# Substitutions in an antibody Fv against a UBC core domain

A loop glutamate, flanked by a threonine and an aspartate, marked the binding site on this target, a eukaryotic UBC core domain-containing protein. All structures and binding effects described here were computed, and none was tested experimentally.

Target sequence: MSACAVKRLAAELRGVERDPPPYITPRPLPSDILKWYFVIRGPKDTPYETGIYMGKLVFPEDYPFKPPAIYMCTPNGRFRTNVKLCLSMSDFHPETWNPVWSVSAVLTGLLSFMVGTEDTFGSIGTSEFEKIKMAKVWPIK

Starting Fv: VH: QVQLQQSGADLVRPGASVKLSCTASGFTISGFGIHWVKQRPEQGLEWIGRINPRVGSIKYAPKFQDKATLTADTSSNTAYLQLSSLTSEDTAVYYCGRVGFFGSWGQGTTLTVSS VL: DIVMTQSQKLMSTSVGDRVSITCKASQIVSFVLAWYQQKPGQSPKPLIYLASRRHTGVPDRFTGSGSGTDFTLTINNVQSDDLADYFCLQDSQWPLTFGAGTKLELK

Computed backbone of the complex, before any changes:
């Protein structure tokens, strides 16, 4: 039921405020707590340094028993934009989902994929130079 | 219950080939990079390569480019490491696993190459 | 290839001590650094990822720190169960590379 998901996500919002994921600031949409956006500040000493990257999480009504969908919105050279990413903590892989994982854990996992060398469905191959170039492209005002 | 079950110890002759297996339970290998690592007491841990079946991505460390072949069979949820032209330098314990957030490793397979 | 150097091959300690194991990368790896524990006859056990994040089930006495090229695994209040080999791994750049390891033993 969506009421269970709303209660869980309200608790997780307090958890994120207390122990935020590194480099990432998530926020629910004011109009729908089942939809969150997040902003990644490009980590120092990565090709993403200086970049600001936005993405979104879409939670199912039976969250946390089913995982969220994860999207990247800002061009980043690592993930395709505006398509569901095939991450093991996303709704693309419900068989690997652990209901005790929080929004913070999901986003930390995303960061691990972003900065590491792992490929996943939805990732793209670009050079380090192209990633650095995209990081300098200023996000929407 | 995430588990990676590797094939049993193997004794092979120099010049032969061997195919080591790694069967997953509790997750579907098609969604992950399955990494292979070689361990010898005096050389430590060496990364061989990674296969991600869904992405169709295979990467090898340059040292293993001509030694190792990574494959996977998604219907049996099993990844494979084939080693060719075996020499005594290939005597080692071989691990399969996932790295990073989902880090998990199999129990290892001991390969002995002996005349 | 990025060389991961663990300058201490063997460290002797006593139960209750605080131990710091270091790992230095030959090139910048940012914070994309993991730590593993390995006991004799066992596979490596993940301890830390992203330089400082503990894997599920890892005791609070294990902490990771550092970024760029210099990294430290700290074990507070060492227990006999912590006696093992400890390895770092970088996943910032292909190919992935491990440190040679540091063996922790009792005095």
């Amino acid at each position: 039921m969506s009421a269970c998901a709303v209660k869980r996500l309200a608790a997780e919002l307090r958890g994120v405020e207390r122990d935020p994921p590194p480099y990432i600031t998530p926020r629910p949409l004011p109009s729908d707590i089942l939809k969150w956006y997040f902003v990644i500040r490009g980590p120092k000493d990565t090709p993403y340094e200086t970049g600001i990257y936005m993405g979104k999480l879409v939670f199912p009504e039976d969250y946390p028993f089913k995982p969220p969908a994860i999207y990247m919105c800002t061009p980043n050279g690592r993930f395709r934009t505006n398509v569901k990413l095939c991450l093991s903590m996303s709704d693309f892989h419900p068989e690997t989902w652990n209901p005790v994982w929080s929004v913070s854990a999901v986003l930390t996992g995303l960061l691990s994929f972003m900065v590491g060398t792992e490929d996943t469905f939805g990732s793209i191959g670009t050079s380090e130079f192209e990633k650095i170039k995209m990081a300098k492209v200023w996000p929407i005002k | 219950q995430v588990q990676l079950q590797q094939s049993g110890a193997d004794l092979v002759r120099p010049g032969a080939s061997v195919k080591l297996s790694c069967t997953a339970s509790g997750f579907t290998i098609s969604g992950f990079g399955i990494h292979w690592v070689k361990q010898r007491p005096e050389q430590g841990l060496e990364w061989i390569g990674r296969i991600n079946p869904r992405v169709g991505s295979i990467k090898y460390a340059p040292k293993f480019q001509d030694k190792a072949t990574l494959t996977a069979d998604t219907s049996s949820n099993t990844a494979y490491l084939q080693l060719s032209s075996l020499t005594s330098e290939d005597t080692a314990v071989y691990y399969c696993g996932r790295v990073g957030f989902f880090g998990s490793w199999g129990q290892g397979t001991t390969l002995t190459v002996s005349s | 290839d990025i060389v991961m150097t663990q300058s201490q091959k063997l460290m002797s300690t006593s139960v209750g001590d605080r131990v710091s194991i270091t790992c230095k990368a030959s090139q910048i790896v940012s914070f994309v650094l993991a730590w593993y524990q390995q006991k004799p006859g066992q596979s490596p056990k993940p301890l830390i990822y992203l330089a400082s994040r503990r894997h599920t089930g890892v005791p609070d006495r294990f902490t990771g720190s550092g970024s760029g090229t210099d990294f430290t695994l700290t074990i507070n209040n060492v227990q006999s169960d912590d006696l093992a080999d400890y390895f770092c791994l970088q996943d910032s750049q292909w190919p992935l590379t491990f440190g040679a390891g540091t063996k922790l033993e009792l005095k």

Binder residues carry the prefix H: (heavy) or L: (light) and are numbered sequentially along each chain; target residues have no prefix. Each round started from the parent sequence, the best design up to that point.

## Round 1: H:R50K/L:S30N

H:Arg50 in CDR-H2 formed salt bridges with Glu118 and Asp119 and a hydrogen bond to the Thr117 backbone. L:Ser30 in CDR-L1 bonded to the Lys44 backbone and touched Asp45. Introduced together, the substitutions were a large setback for predicted binding, leaving no reliable pose. Lysine may have kept arginine's charge without its bonding geometry, though neither change was isolated.

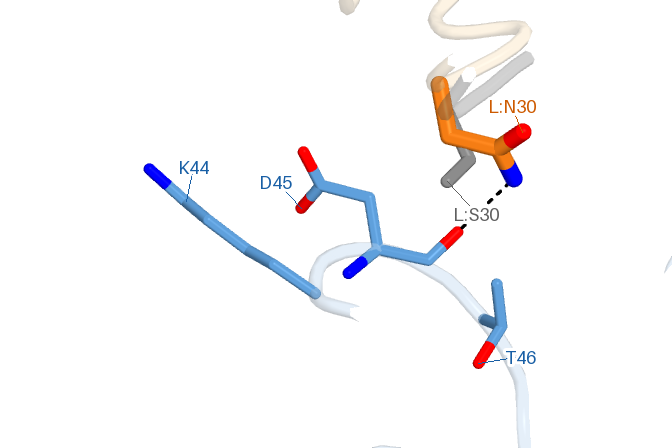
L:S30N, old side chain gray and new orange, with target Lys44, Asp45 and Thr46 in blue. Throughout, dashed lines are the polar contacts of just the one model drawn; the description keeps to bonds found in a majority of the models.

## Round 2: L:F31W/L:L96Y

L:Phe31 in CDR-L1 lay against Tyr23, Pro43, Leu111 and Val115, while L:Leu96 in CDR-L3 grazed Thr117. The double change sharply decreased predicted affinity, and the Fv could not be placed with confidence. Either larger side chain could have crowded the interface.

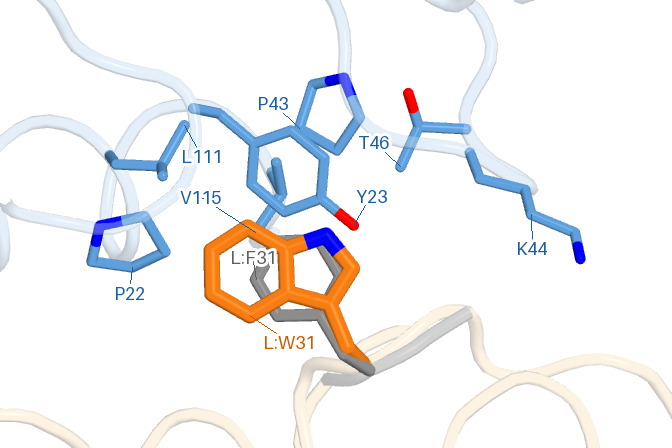
L:F31W with target Tyr23, Pro43, Leu111 and Val115.

## Round 3: H:F101L

H:Phe101 in CDR-H3 contacted Met89, Trp101, Ala105 and Gly109. When leucine was introduced, modeled binding stayed about the same, and the parent sequence was kept. Leucine only brushed Met89 and Gly109, suggesting that the ring's fuller packing was dispensable.

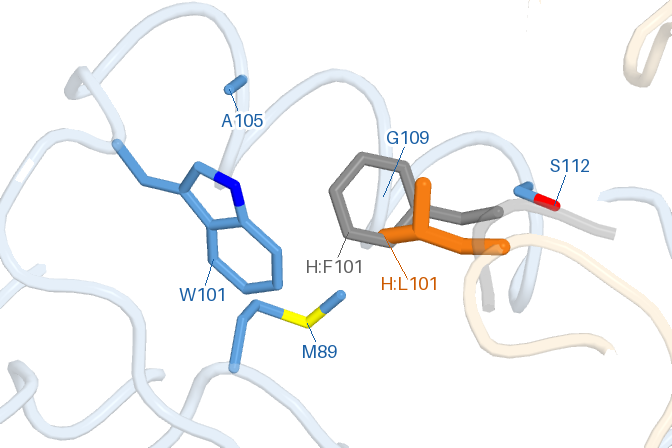
H:F101L with target Met89, Trp101, Ala105 and Gly109.

## Round 4: H:G26R/L:Y49N

H:Gly26 in CDR-H1 hardly reached Glu95, and framework L:Tyr49 rested on Thr108. The pair was a predicted gain for binding and was carried forward. L:Asn49 hydrogen-bonded to Ser112, while H:Arg26 still only grazed Glu95. A short amide plausibly suited the serine hydroxyl, but the credit could not be divided.

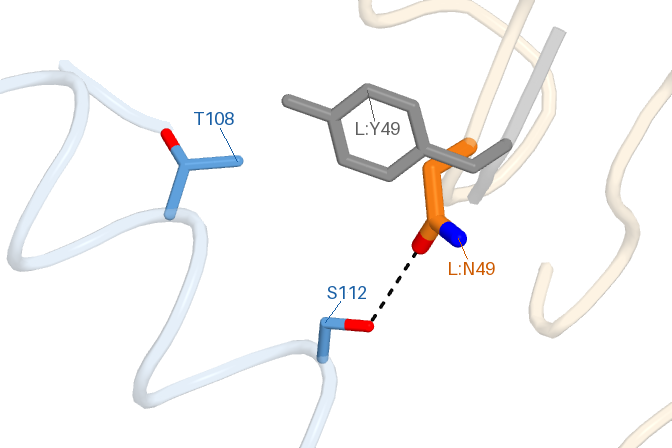
L:Y49N with target Thr108 and Ser112.

## Round 5: H:R50I/H:G100I

H:Arg50 held Glu118 and Asp119, and H:Gly100 in CDR-H3 skimmed Ser112. Relative to the parent sequence, the two isoleucines greatly weakened the modeled association. No dependable pose emerged, perhaps owing to lost salt bridges, new bulk in CDR-H3 or both.

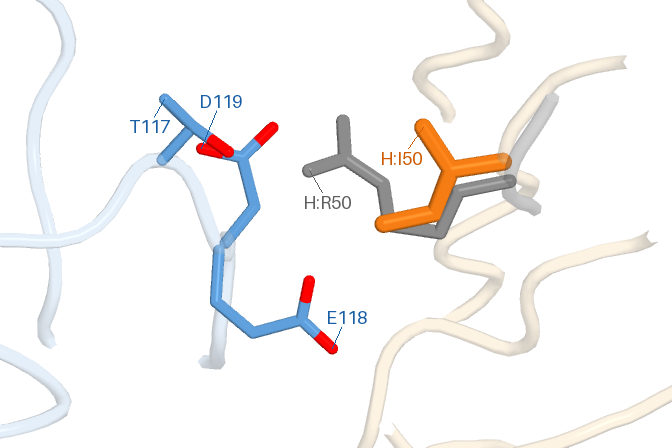
H:R50I overlaid on the parent pose, with target Thr117, Glu118 and Asp119.

## Round 6: H:R50Y/H:R54M

In CDR-H2, H:Arg50 bridged the acidic pair and H:Arg54 leaned on Phe121. Introducing tyrosine and methionine was a large setback for computed binding and left the pose uncertain. Removing two positive charges near an acidic loop was a likely cause.

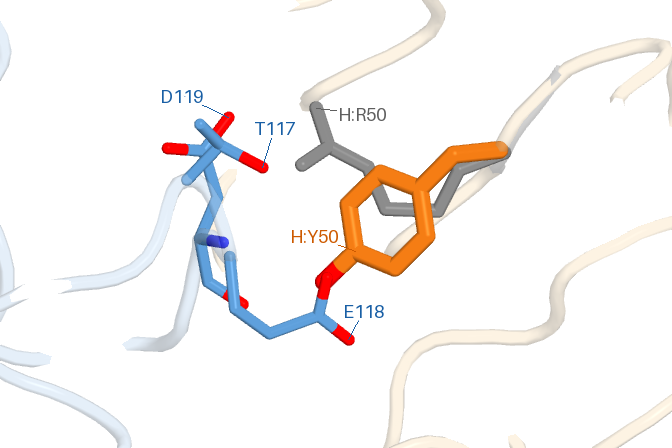
H:R50Y overlaid on the parent pose, with target Thr117, Glu118 and Asp119.

## Round 7: L:F31M

L:Phe31 occupied the hydrophobic patch of Tyr23, Pro43, Leu111 and Val115. The change to methionine increased predicted affinity and entered the parent sequence. Methionine touched the same residues, so the contacts did not explain the gain; its flexible side chain may have fitted more comfortably.

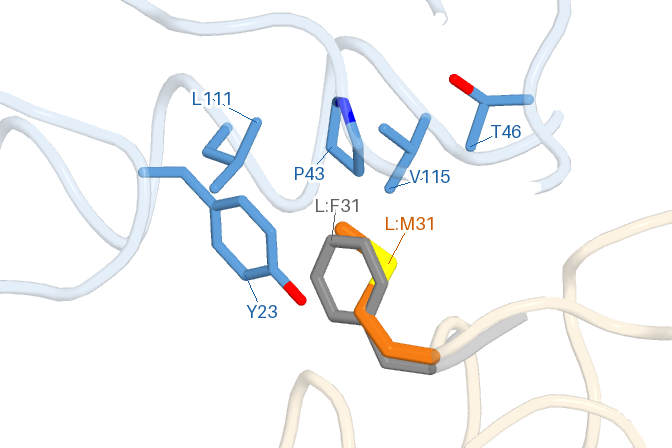
L:F31M with target Tyr23, Pro43, Leu111 and Val115.

## Round 8: L:N49R

L:Asn49 hydrogen-bonded to Ser112. When arginine was introduced, predicted binding weakened greatly, with no trustworthy pose. A long, charged side chain probably suited this uncharged helix face less than asparagine or tyrosine had.

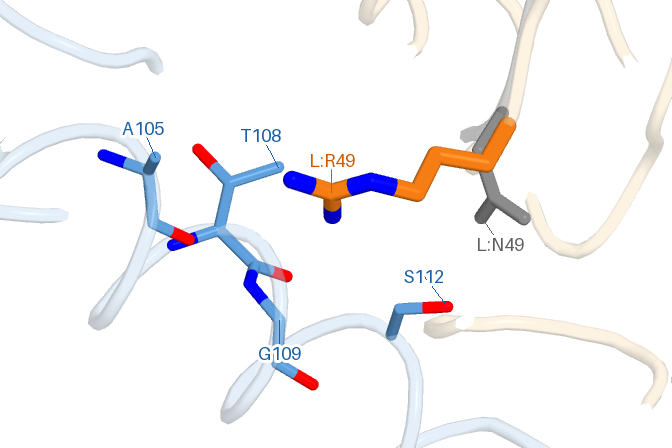
L:N49R overlaid on the parent pose, with target Ala105, Thr108, Gly109 and Ser112.

## Round 9: L:M31Q

L:Met31 sat among Tyr23, Pro43, Leu111 and Val115. Glutamine was a large loss for modeled binding. The Fv adopted a different pose, with L:Gln31 against Pro22. Because glutamine resembles methionine in size, its polarity was the likely problem.

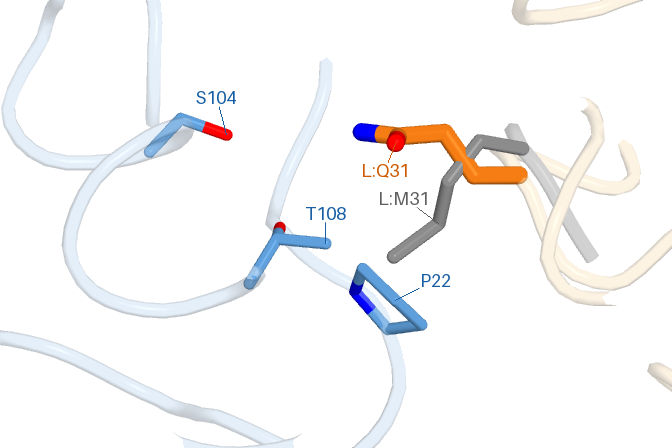
L:M31Q, the parent overlaid on the variant's pose, with target Pro22, Ser104 and Thr108.

## Round 10: H:G33V

The backbone of H:Gly33 in CDR-H1 hydrogen-bonded to Glu118. Relative to the parent sequence, valine severely weakened the predicted association, and no convincing pose was found. Its branched side chain may have kept Glu118 from the backbone.

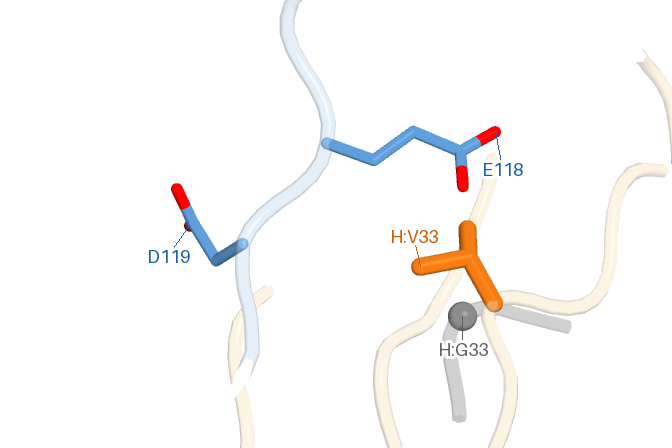
H:G33V with target Glu118 and Asp119.

## Round 11: H:G33Y/L:R53H

H:Gly33 bonded to Glu118, while L:Arg53 in CDR-L2 touched Pro22 and Thr108 and hydrogen-bonded to Ser104. Introduced together, the substitutions were a major setback for computed binding and left the placement unresolved. Crowding at H:33 would agree with the valine result, but the histidine's share remained unknown.

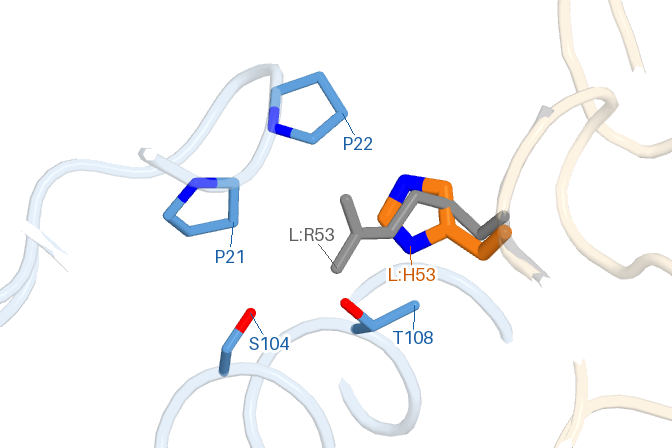
L:R53H overlaid on the parent pose, with target Pro21, Pro22, Ser104 and Thr108.

## Round 12: H:H35F

H:His35 in CDR-H1 hydrogen-bonded to Glu118. The change to phenylalanine decreased predicted affinity. The new ring made no lasting target contact, and H:Arg50 lost its salt bridge to Asp119 while gaining contacts with Thr117. The acidic loop appeared to favor a hydrogen-bond donor here.

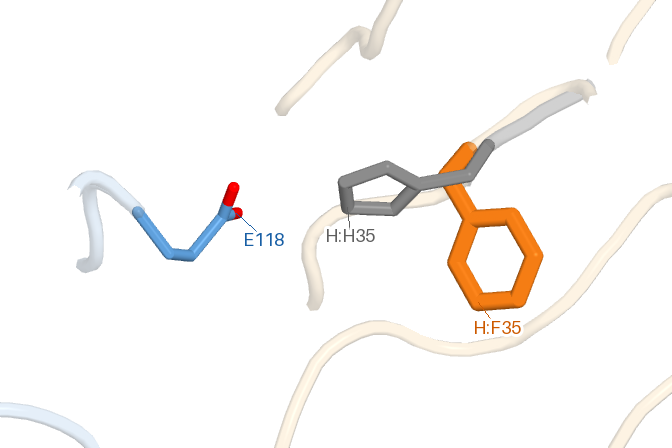
H:H35F with target Glu118.

## Round 13: H:F102E

H:Phe102 in CDR-H3 lay against Ser88, Met89, Trp101 and Gly109. When glutamate was introduced, modeled binding stayed about the same, and the substitution was not kept. H:Glu102 retained only Trp101, but neighboring H:Phe101 picked up Met89 and Trp101, possibly compensating.

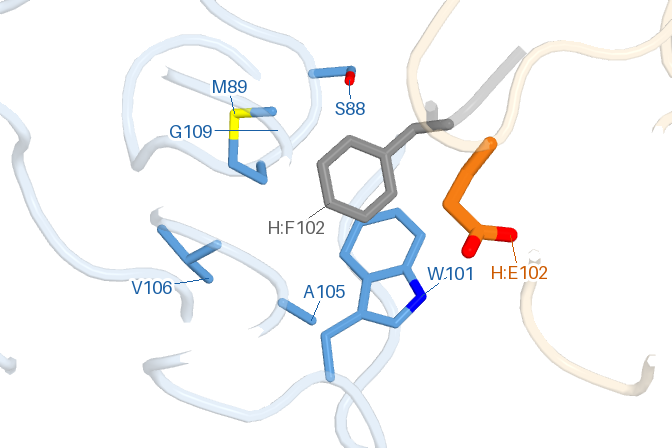
H:F102E with target Ser88, Met89, Trp101 and Gly109.

## Round 14: H:R50I

H:Arg50, partner to Thr117, Glu118 and Asp119, was now replaced on its own. Isoleucine was a large loss for predicted binding. It found no stable contact, the pose shifted, and H:His35 lost its bond to Glu118. Together with the lysine and tyrosine variants, this suggested that arginine's reach and charged, hydrogen-bonding tip anchored the loop.

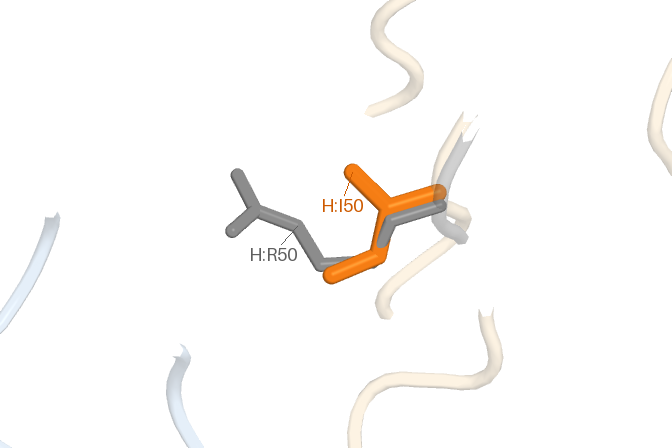
H:R50I, with the parent overlaid on the variant's pose.

## Round 15: L:D91F

L:Asp91 in CDR-L3 touched Gly116 and hydrogen-bonded to the backbone and side chain of Thr117. Relative to the parent sequence, phenylalanine strengthened the modeled association and was carried forward. L:Phe91 rested on Gly116 without those bonds, while H:Phe102 gained Ala105 and Val106. Removing a negative charge near the acidic loop, or packing better, may have outweighed the lost bonds.

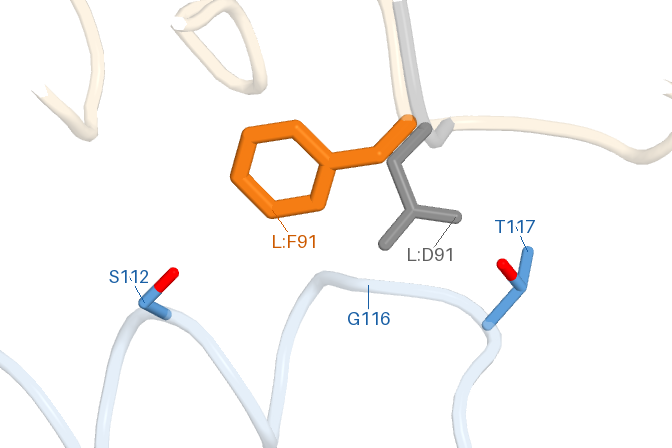
L:D91F with target Ser112, Gly116 and Thr117.

## Round 16: H:G100Q/L:N49Y

H:Gly100 had no persistent target contact, and L:Asn49 bonded to Ser112. Introduced together, glutamine and the original tyrosine were a setback for predicted binding. H:Gln100 reached Glu118 and L:Tyr49 lay on Thr108 and Ser112, but the Ser112 hydrogen bond disappeared, as did that between L:Arg53 and Ser104. This fitted a preference for asparagine at L:49, although glutamine could also have been responsible.

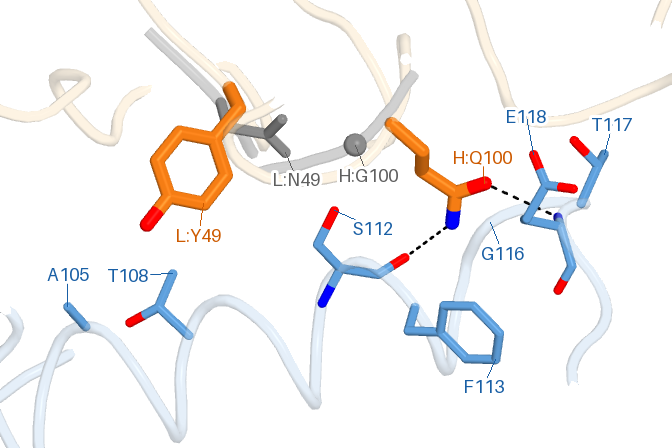
H:G100Q/L:N49Y with target Thr108, Ser112 and Glu118.

## The resulting design

The best design, reached in round 15, carried H:G26R/L:F31M/L:Y49N/L:D91F. It was predicted to bind far better than the starting Fv, with moderate confidence in the modeled interface.

Final Fv: VH: QVQLQQSGADLVRPGASVKLSCTASRFTISGFGIHWVKQRPEQGLEWIGRINPRVGSIKYAPKFQDKATLTADTSSNTAYLQLSSLTSEDTAVYYCGRVGFFGSWGQGTTLTVSS VL: DIVMTQSQKLMSTSVGDRVSITCKASQIVSMVLAWYQQKPGQSPKPLINLASRRHTGVPDRFTGSGSGTDFTLTINNVQSDDLADYFCLQFSQWPLTFGAGTKLELK

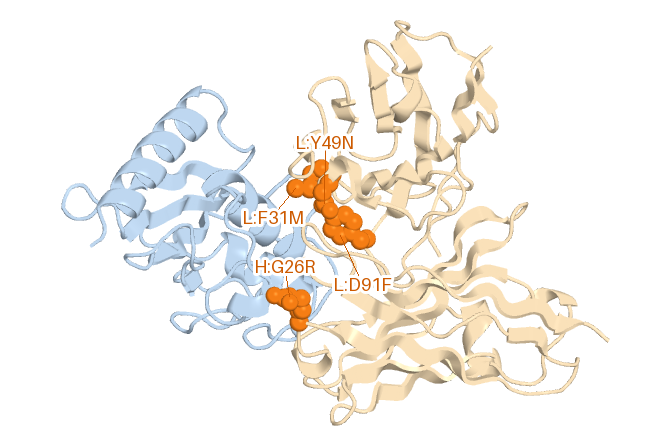
The final complex, target pale blue and binder pale orange, with substituted side chains as orange spheres.

## What the predictions favored

The predictions favored a close polar grip on Glu118 and Asp119: arginine at H:50 for salt bridges, histidine at H:35 as a hydrogen-bond donor, and glycine at H:33, apparently to leave room. Every variant that altered one of these fared worse. Nearby at L:91, phenylalanine against Gly116 was preferred to aspartate despite making fewer hydrogen bonds.

The patch of Tyr23, Pro43, Leu111 and Val115 favored a hydrophobic residue at L:31, with methionine ahead of phenylalanine. Ser112 seemed best served by a short, neutral hydrogen-bonding partner at L:49, though asparagine was compared with tyrosine only in paired substitutions. H:Phe101 and H:Phe102 made broad contacts, yet each tolerated the replacement tried.

The clearest things to avoid in these models were losing H:Arg50, adding bulk at H:33, removing the donor at H:35, and placing polar glutamine at L:31 or arginine at L:49.